The target is a nuclear transport factor 2 family protein from Chloroflexota: MNEETGVQVVQDLYMAFGRGDLPAILAVLDEEVDWFFNGRSTDIPYAGHYYGHEQMMGFFATVATTCNVLAFGPHEILACGEHVVSMGSERVQVKATGCVFETEWLHLFTIRGDKIVRLREYYDTAAMAKAFRQFQQMPHE

The starting binder is a nanobody: DVQLQASGGGSVQAGGSLRLSCVASQNPIANYTMGWYRQVPGSQRERVALIHLDVTVYAGSVEGRFTISRDNAKNSIYLQMNNLKPEDSAVYYCRADNGQGYWGQGTQVTVSS

In silico complex, binder last:
Amino acid sequence: MNEETGVQVVQDLYMAFGRGDLPAILAVLDEEVDWFFNGRSTDIPYAGHYYGHEQMMGFFATVATTCNVLAFGPHEILACGEHVVSMGSERVQVKATGCVFETEWLHLFTIRGDKIVRLREYYDTAAMAKAFRQFQQMPHE
Amino acid sequence: DVQLQASGGGSVQAGGSLRLSCVASQNPIANYTMGWYRQVPGSQRERVALIHLDVTVYAGSVEGRFTISRDNAKNSIYLQMNNLKPEDSAVYYCRADNGQGYWGQGTQVTVSS
């Protein structure tokens, strides 16, 4: 697999995520995808390990039910062999607390054929955990 | 650990409808990813539909014709299959996944032209 194909697969994932198109997201994931989001699930409801499309349903459902994604995107994408590293940022409001967090992130992909077989996501979990625990104060009526 | 029992299969003419049911026991399924799969002899099982909470995904070949639904009070999922075609003939299996996958026994659907 050439590096251009791997970058395109990753870009297709981000475009599908941006429009909330779960079938398109799953279409670029291997059926036995090995997905990791850093952190503790007791701090961040969707953190941890997910294997295969069935568990990815739970990951994306939890993100959708707990978060409003206000901004998201890669700023730089680098390829090396079957690996792709993407660095970017996001701004997210937690539905339950109303709190907003911002974080830079890094995604490490492993691509085989035209599918993502492995993804590791790394975020500022201190900022995220704080937003999931806090209620946003209203300044005035 | 969950045990699954699928039912509702049968024979129908093309253009007809069937409703499959899958009842789970041993544990509540509310936080599982539930799904329907189908298999014809000599082929791999094909994912037909998945549901987790309120989120659903369908295979392209059945979108607009099939509807997966869940009733947590009855610990069940359903597959409403409308406008059936001969290529929908298969053994249908339900599956539950909470980190490990559990399969039900199959139920045969046969669609004649």

The site is a helical surface comprising target residues L22, L26, H53, E54, Q55, M57, G58, A61, T62 and T65. At the start, the binder's framework and CDR3 meet the polar residues, CDR2 lies over the largely nonpolar ones, and T33 of CDR1 touches both kinds. Numbering runs sequentially along each chain, without an antibody scheme.

Every structure and outcome here is a computational prediction, untested by experiment. Each variant is built on and compared with the incumbent, the best design so far. All mutations are in the binder.

## Variant 1: I51S and D97G

I51, in CDR2, only grazes target M57. D97, in CDR3, lies against target E54, bringing two negative charges close together.

Predicted affinity falls, and no reliable binding mode emerges. Glycine removes the like charge but also the side-chain contact, while serine may support CDR2 less well than isoleucine. Either could be responsible.

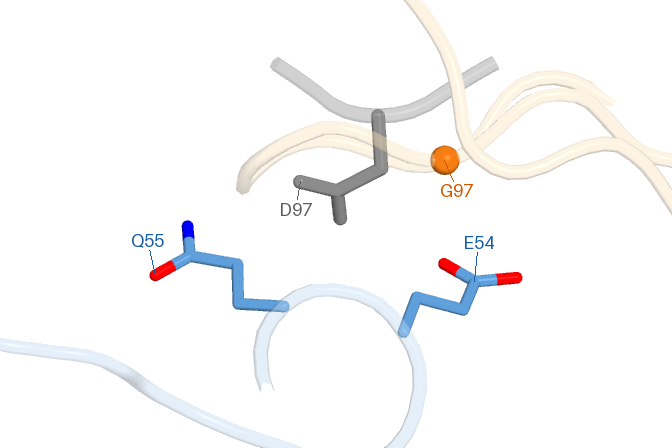
D97G near target E54 and Q55, with the old side chain gray, the new one orange and target residues blue. Throughout, dashed lines are the polar contacts of just the one model drawn; some don't hold up in repeat predictions, and the text doesn't count them.

## Variant 2: I51V and D97N

The same positions change: I51 at the edge of target M57, and D97 against target E54.

This variant is predicted to bind much more tightly and becomes the incumbent. V51 still only grazes M57, whereas N97 keeps the packing on E54 and adds a hydrogen bond to it. Asparagine is about the size of aspartate but is neutral and can donate hydrogen bonds. Turning repulsion into attraction probably explains the gain, although V51 may contribute.

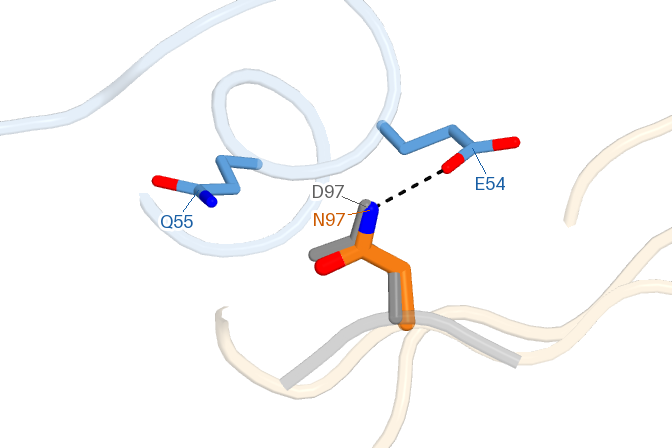
D97N beside target E54 and Q55.

## Variant 3: L50W and L53M

Binder L50 rests on target E54 and M57, and binder L53 on target A61.

The calculation strongly disfavors the pair. W50 extends its contacts to target H53, M53 shifts to target T65, and binder V55 gains contact with target M57. However, binder T33 loses its hydrogen bond and packing with target E54, and binder R47 its hydrogen bond to target H53. The bulky indole may force its neighbors out of position, so added contact comes at the cost of established bonds.

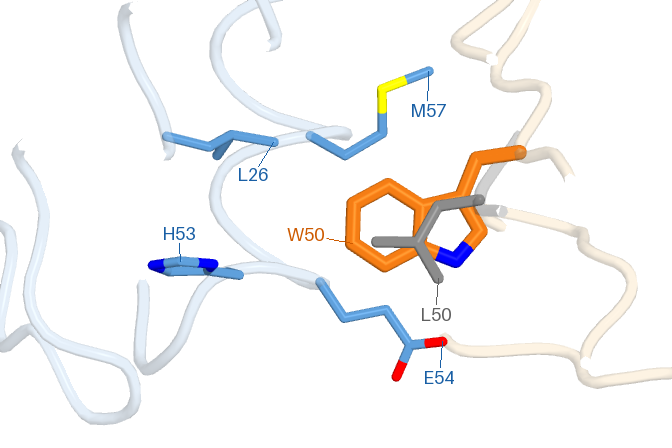
L50W among target L26, H53, E54 and M57.

## Variant 4: L50I and R95L

Both old residues touch target E54: L50 also contacts target M57, and R95 supplies a salt bridge.

Predicted affinity falls sharply, leaving the binder without a dependable placement. Leucine cannot pair with a carboxylate, so losing the salt bridge is a plausible cause. Isoleucine, which branches closer to the backbone, may also fit poorly at 50.

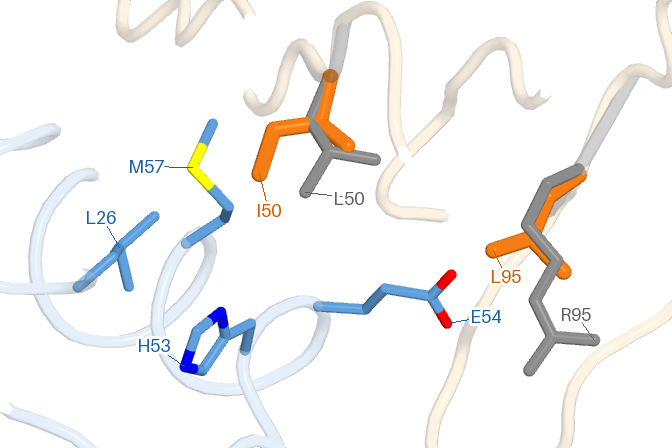
L50I and R95L laid onto the earlier design's pose, with target L26, H53, E54 and M57.

## Variant 5: H52V and R95K

Binder H52 lies across target M57, G58 and A61, while R95 pairs with target E54.

The variant underperforms badly in silico, and its position on the target is uncertain. Lysine keeps the charge but lacks arginine's reach and broad hydrogen-bonding head. Valine probably covers less of the helix than a histidine ring. The two effects cannot be separated.

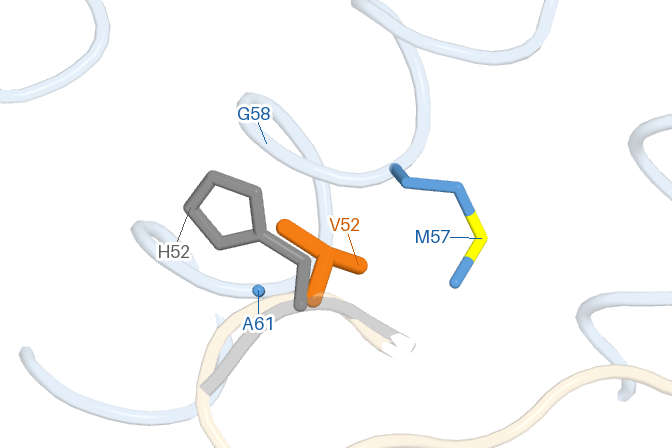
H52V laid onto the earlier design's pose, with target M57, G58 and A61.

## Variant 6: V51A and T56E

V51 and T56, both in CDR2, make only glancing contact with target M57.

The variant is predicted to bind more weakly. A51 and E56 brush M57 just as lightly, so the contacts offer no explanation. Alanine may leave the loop less well supported, as serine might have in variant 1.

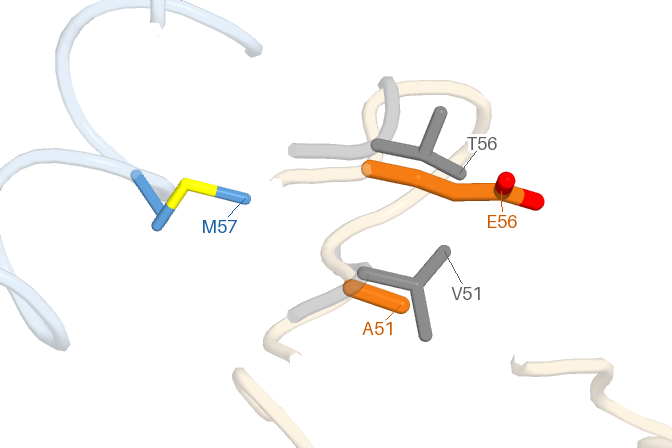
V51A and T56E near target M57.

## Variant 7: D54T and N97T

Binder D54 has no consistent contact with the target. N97 lies against target E54 and hydrogen-bonds to it.

A large drop in predicted affinity follows, with no convincing docked arrangement. Threonine can donate a hydrogen bond, but may be too short to replace asparagine's. D54T could also matter by altering the shape of CDR2.

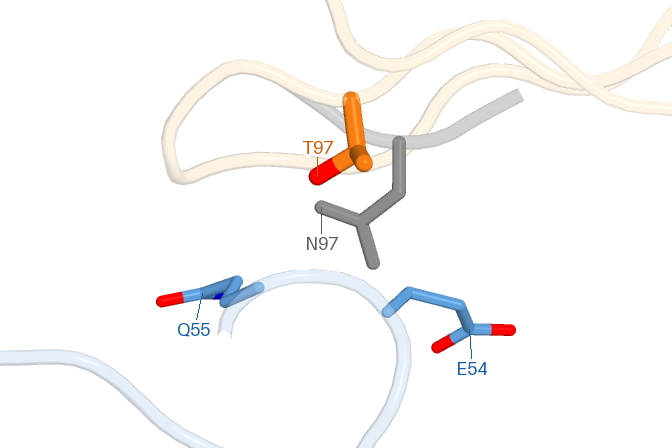
N97T beside target E54 and Q55.

## Variant 8: H52L and G99S

H52 covers target M57, G58 and A61, and G99 in CDR3 now just brushes target Q55.

This combination is heavily disfavored by the calculation, which cannot place it reliably. Target G58 has no side chain, leaving a shallow surface that may suit a flat ring better than a branched leucine. This variant alone does not exclude an effect of G99S.

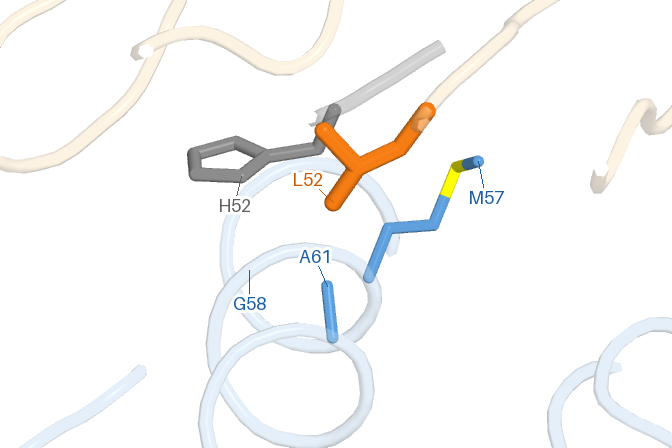
H52L beside target M57, G58 and A61.

## Variant 9: H52L and N97D

Leucine again replaces the histidine over target M57, G58 and A61. N97, hydrogen-bonded to target E54, reverts to aspartate.

Predicted binding is much weaker, and the complex is poorly defined. Aspartate presumably restores the repulsion. Yet the starting design has a defined interface with D97, which casts suspicion on H52L as well.

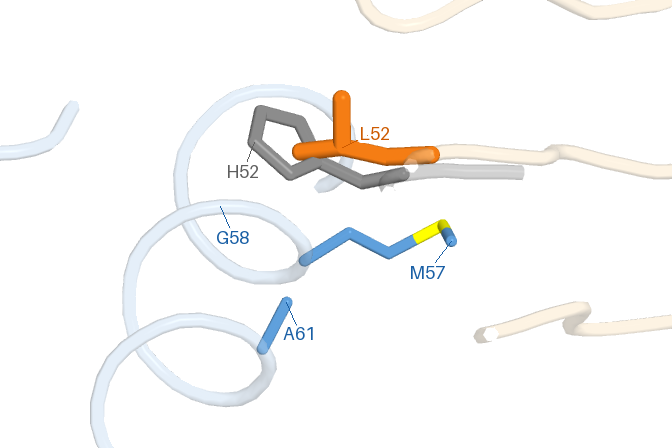
H52L with target M57, G58 and A61.

## Variant 10: L53D and G99R

Binder L53 packs against target A61, while G99 lies at the fringe of target Q55.

Predicted affinity rises, making this the new incumbent. R99 reaches target Y50, packing against it and forming a hydrogen bond, and N97 gains a hydrogen bond to target Q55. Meanwhile D53 scarcely meets target A61, and binder V57 loses contact with target L26. The CDR3 gains appear to outweigh the CDR2 losses, though neither mutation is tested alone.

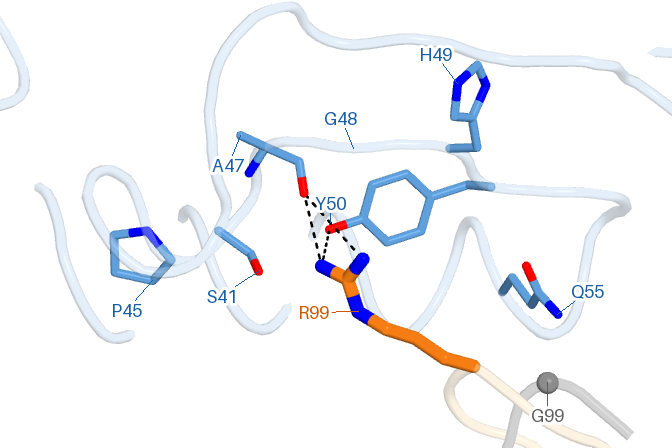
G99R with target S41, P45, A47, G48, H49, Y50 and Q55.

## Variant 11: T56A and R99S

In this incumbent, binder T56 grazes target P23, and R99 packs on and hydrogen-bonds to target Y50.

Predicted affinity is essentially unchanged, so the incumbent stays. A56 makes no lasting contact, binder V57 picks up target P23, and S99 hydrogen-bonds to target Q55 through its backbone. The Y50 contact therefore seems replaceable. Serine's acceptability here also points to H52L as the likelier problem in variant 8.

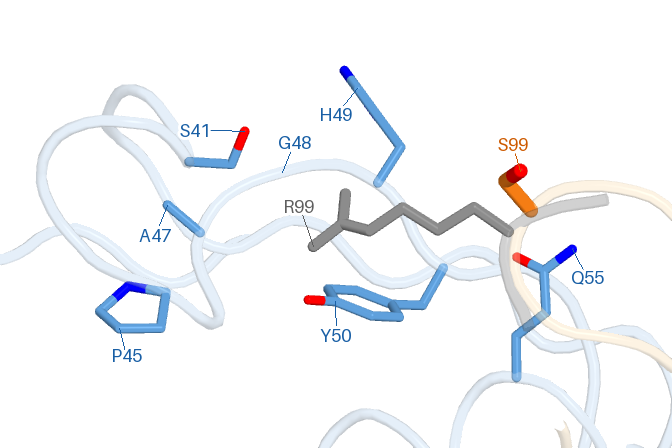
R99S with target S41, P45, A47, G48, H49, Y50 and Q55.

## Variant 12: L50F and R95N

These mutations replace the leucine lying on target E54 and M57 and the arginine salt-bridged to E54.

In silico, the variant falls far short of the incumbent and finds no trustworthy pose. Asparagine is probably too short, as well as uncharged, to stand in for R95. Phenylalanine may crowd position 50, as tryptophan seemed to.

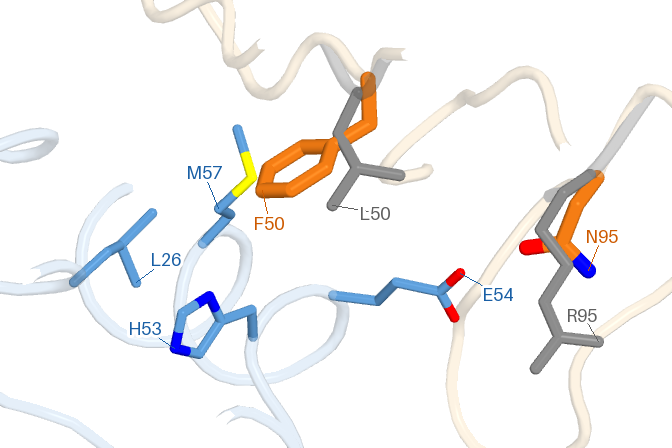
L50F and R95N laid onto the earlier design's pose, with target L26, H53, E54 and M57.

## Variant 13: D53Y and N98Q

Binder D53 makes slight contact with target A61, as does binder N98 with target Q55.

The variant outperforms the incumbent in silico and replaces it. Y53 packs on target A61 and T65, and Q98 makes a backbone hydrogen bond to target Q55. An aromatic ring plausibly covers these small helical side chains better than aspartate, though either mutation could drive the gain. R99 gives up its contacts with target Y50, again suggesting they are dispensable.

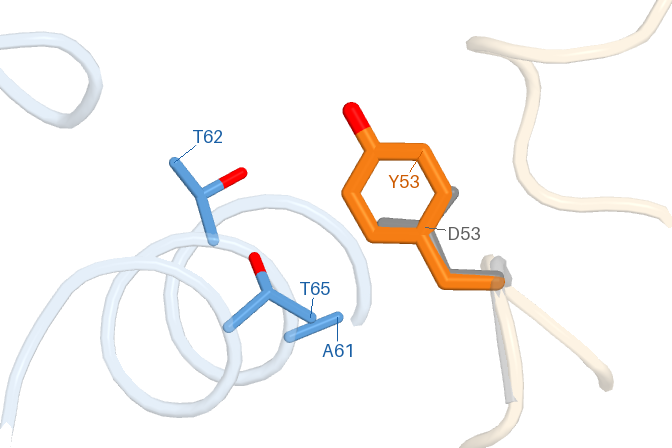
D53Y with target A61, T62 and T65, the old binder laid onto the new pose.

## Variant 14: H52L and Q98D

H52 sits on target M57, G58 and A61, and the backbone of Q98 bonds to target Q55.

The calculation disfavors this variant by a wide margin and settles on no clear complex. Aspartate adds negative charge to the loop facing target E54, which may hurt. Still, H52L has now accompanied a large predicted loss with three different partner mutations, making it the common suspect.

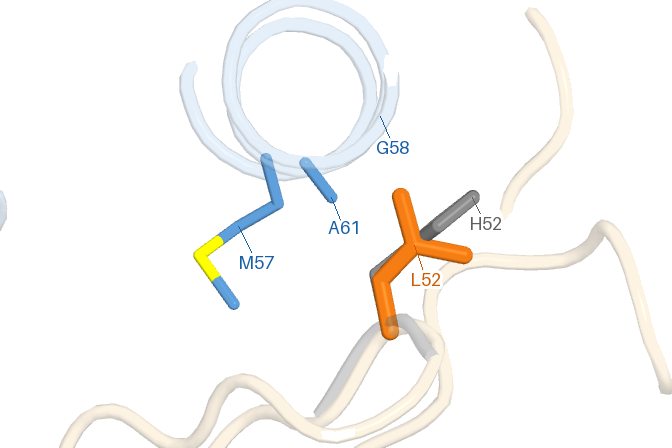
H52L laid onto the earlier design's pose, with target M57, G58 and A61.

## Variant 15: T33L and L50I

Binder T33 and L50 both pack against target E54 and M57, and T33 also hydrogen-bonds to the E54 backbone.

Predicted affinity drops steeply, with no credible binding geometry. Leucine at 33 is larger than threonine and lacks its hydroxyl, so it may both crowd the site and forfeit the bond. L50I, shared with variant 4, could contribute too.

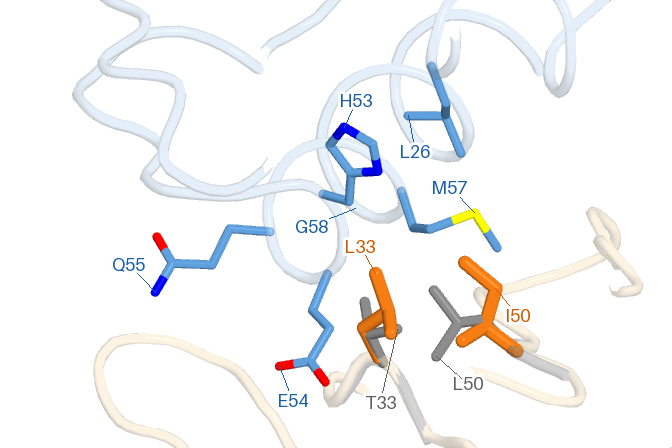
T33L and L50I laid onto the earlier design's pose, with target L26, H53, E54, Q55, M57 and G58.

## The final design

Variant 13 is the best overall, carrying I51V, L53Y, D97N, N98Q and G99R. It is predicted to bind much more tightly than the starting nanobody, with moderate confidence in the modelled interface.

Its sequence is: DVQLQASGGGSVQAGGSLRLSCVASQNPIANYTMGWYRQVPGSQRERVALVHYDVTVYAGSVEGRFTISRDNAKNSIYLQMNNLKPEDSAVYYCRANQRQGYWGQGTQVTVSS

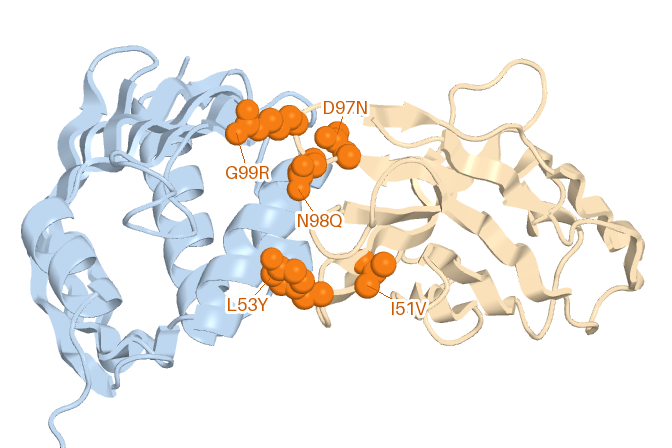
The final complex, with the target pale blue, the binder pale orange and side chains that differ from the start as orange spheres.

## What the target wants

The predictions favor a binder that surrounds target E54 with complementary partners: a salt bridge from R95, hydrogen bonds from Y37 and N97, and a bond from T33 to its backbone. Alongside, binder R47 bonds to target H53, while N97 and the backbones of Q98 and R99 engage target Q55.

Over the nonpolar surface, they favor close-fitting side chains in the binder's CDR2: leucine at 50 against target M57, histidine at 52 across target G58, and tyrosine at 53 over target A61 and T65. Binder V55 adds packing on target A61, and binder V57 on target L22, L26 and M57. Binder positions 56 and 99 appear more permissive.

The changes to avoid, according to the calculation, are negative charge beside target E54, replacement of binder T33, H52 or R95, bulkier or differently branched residues at binder position 50, and very small ones at 51. Because every variant pairs two mutations, these preferences remain inferences, strongest where a pattern repeats.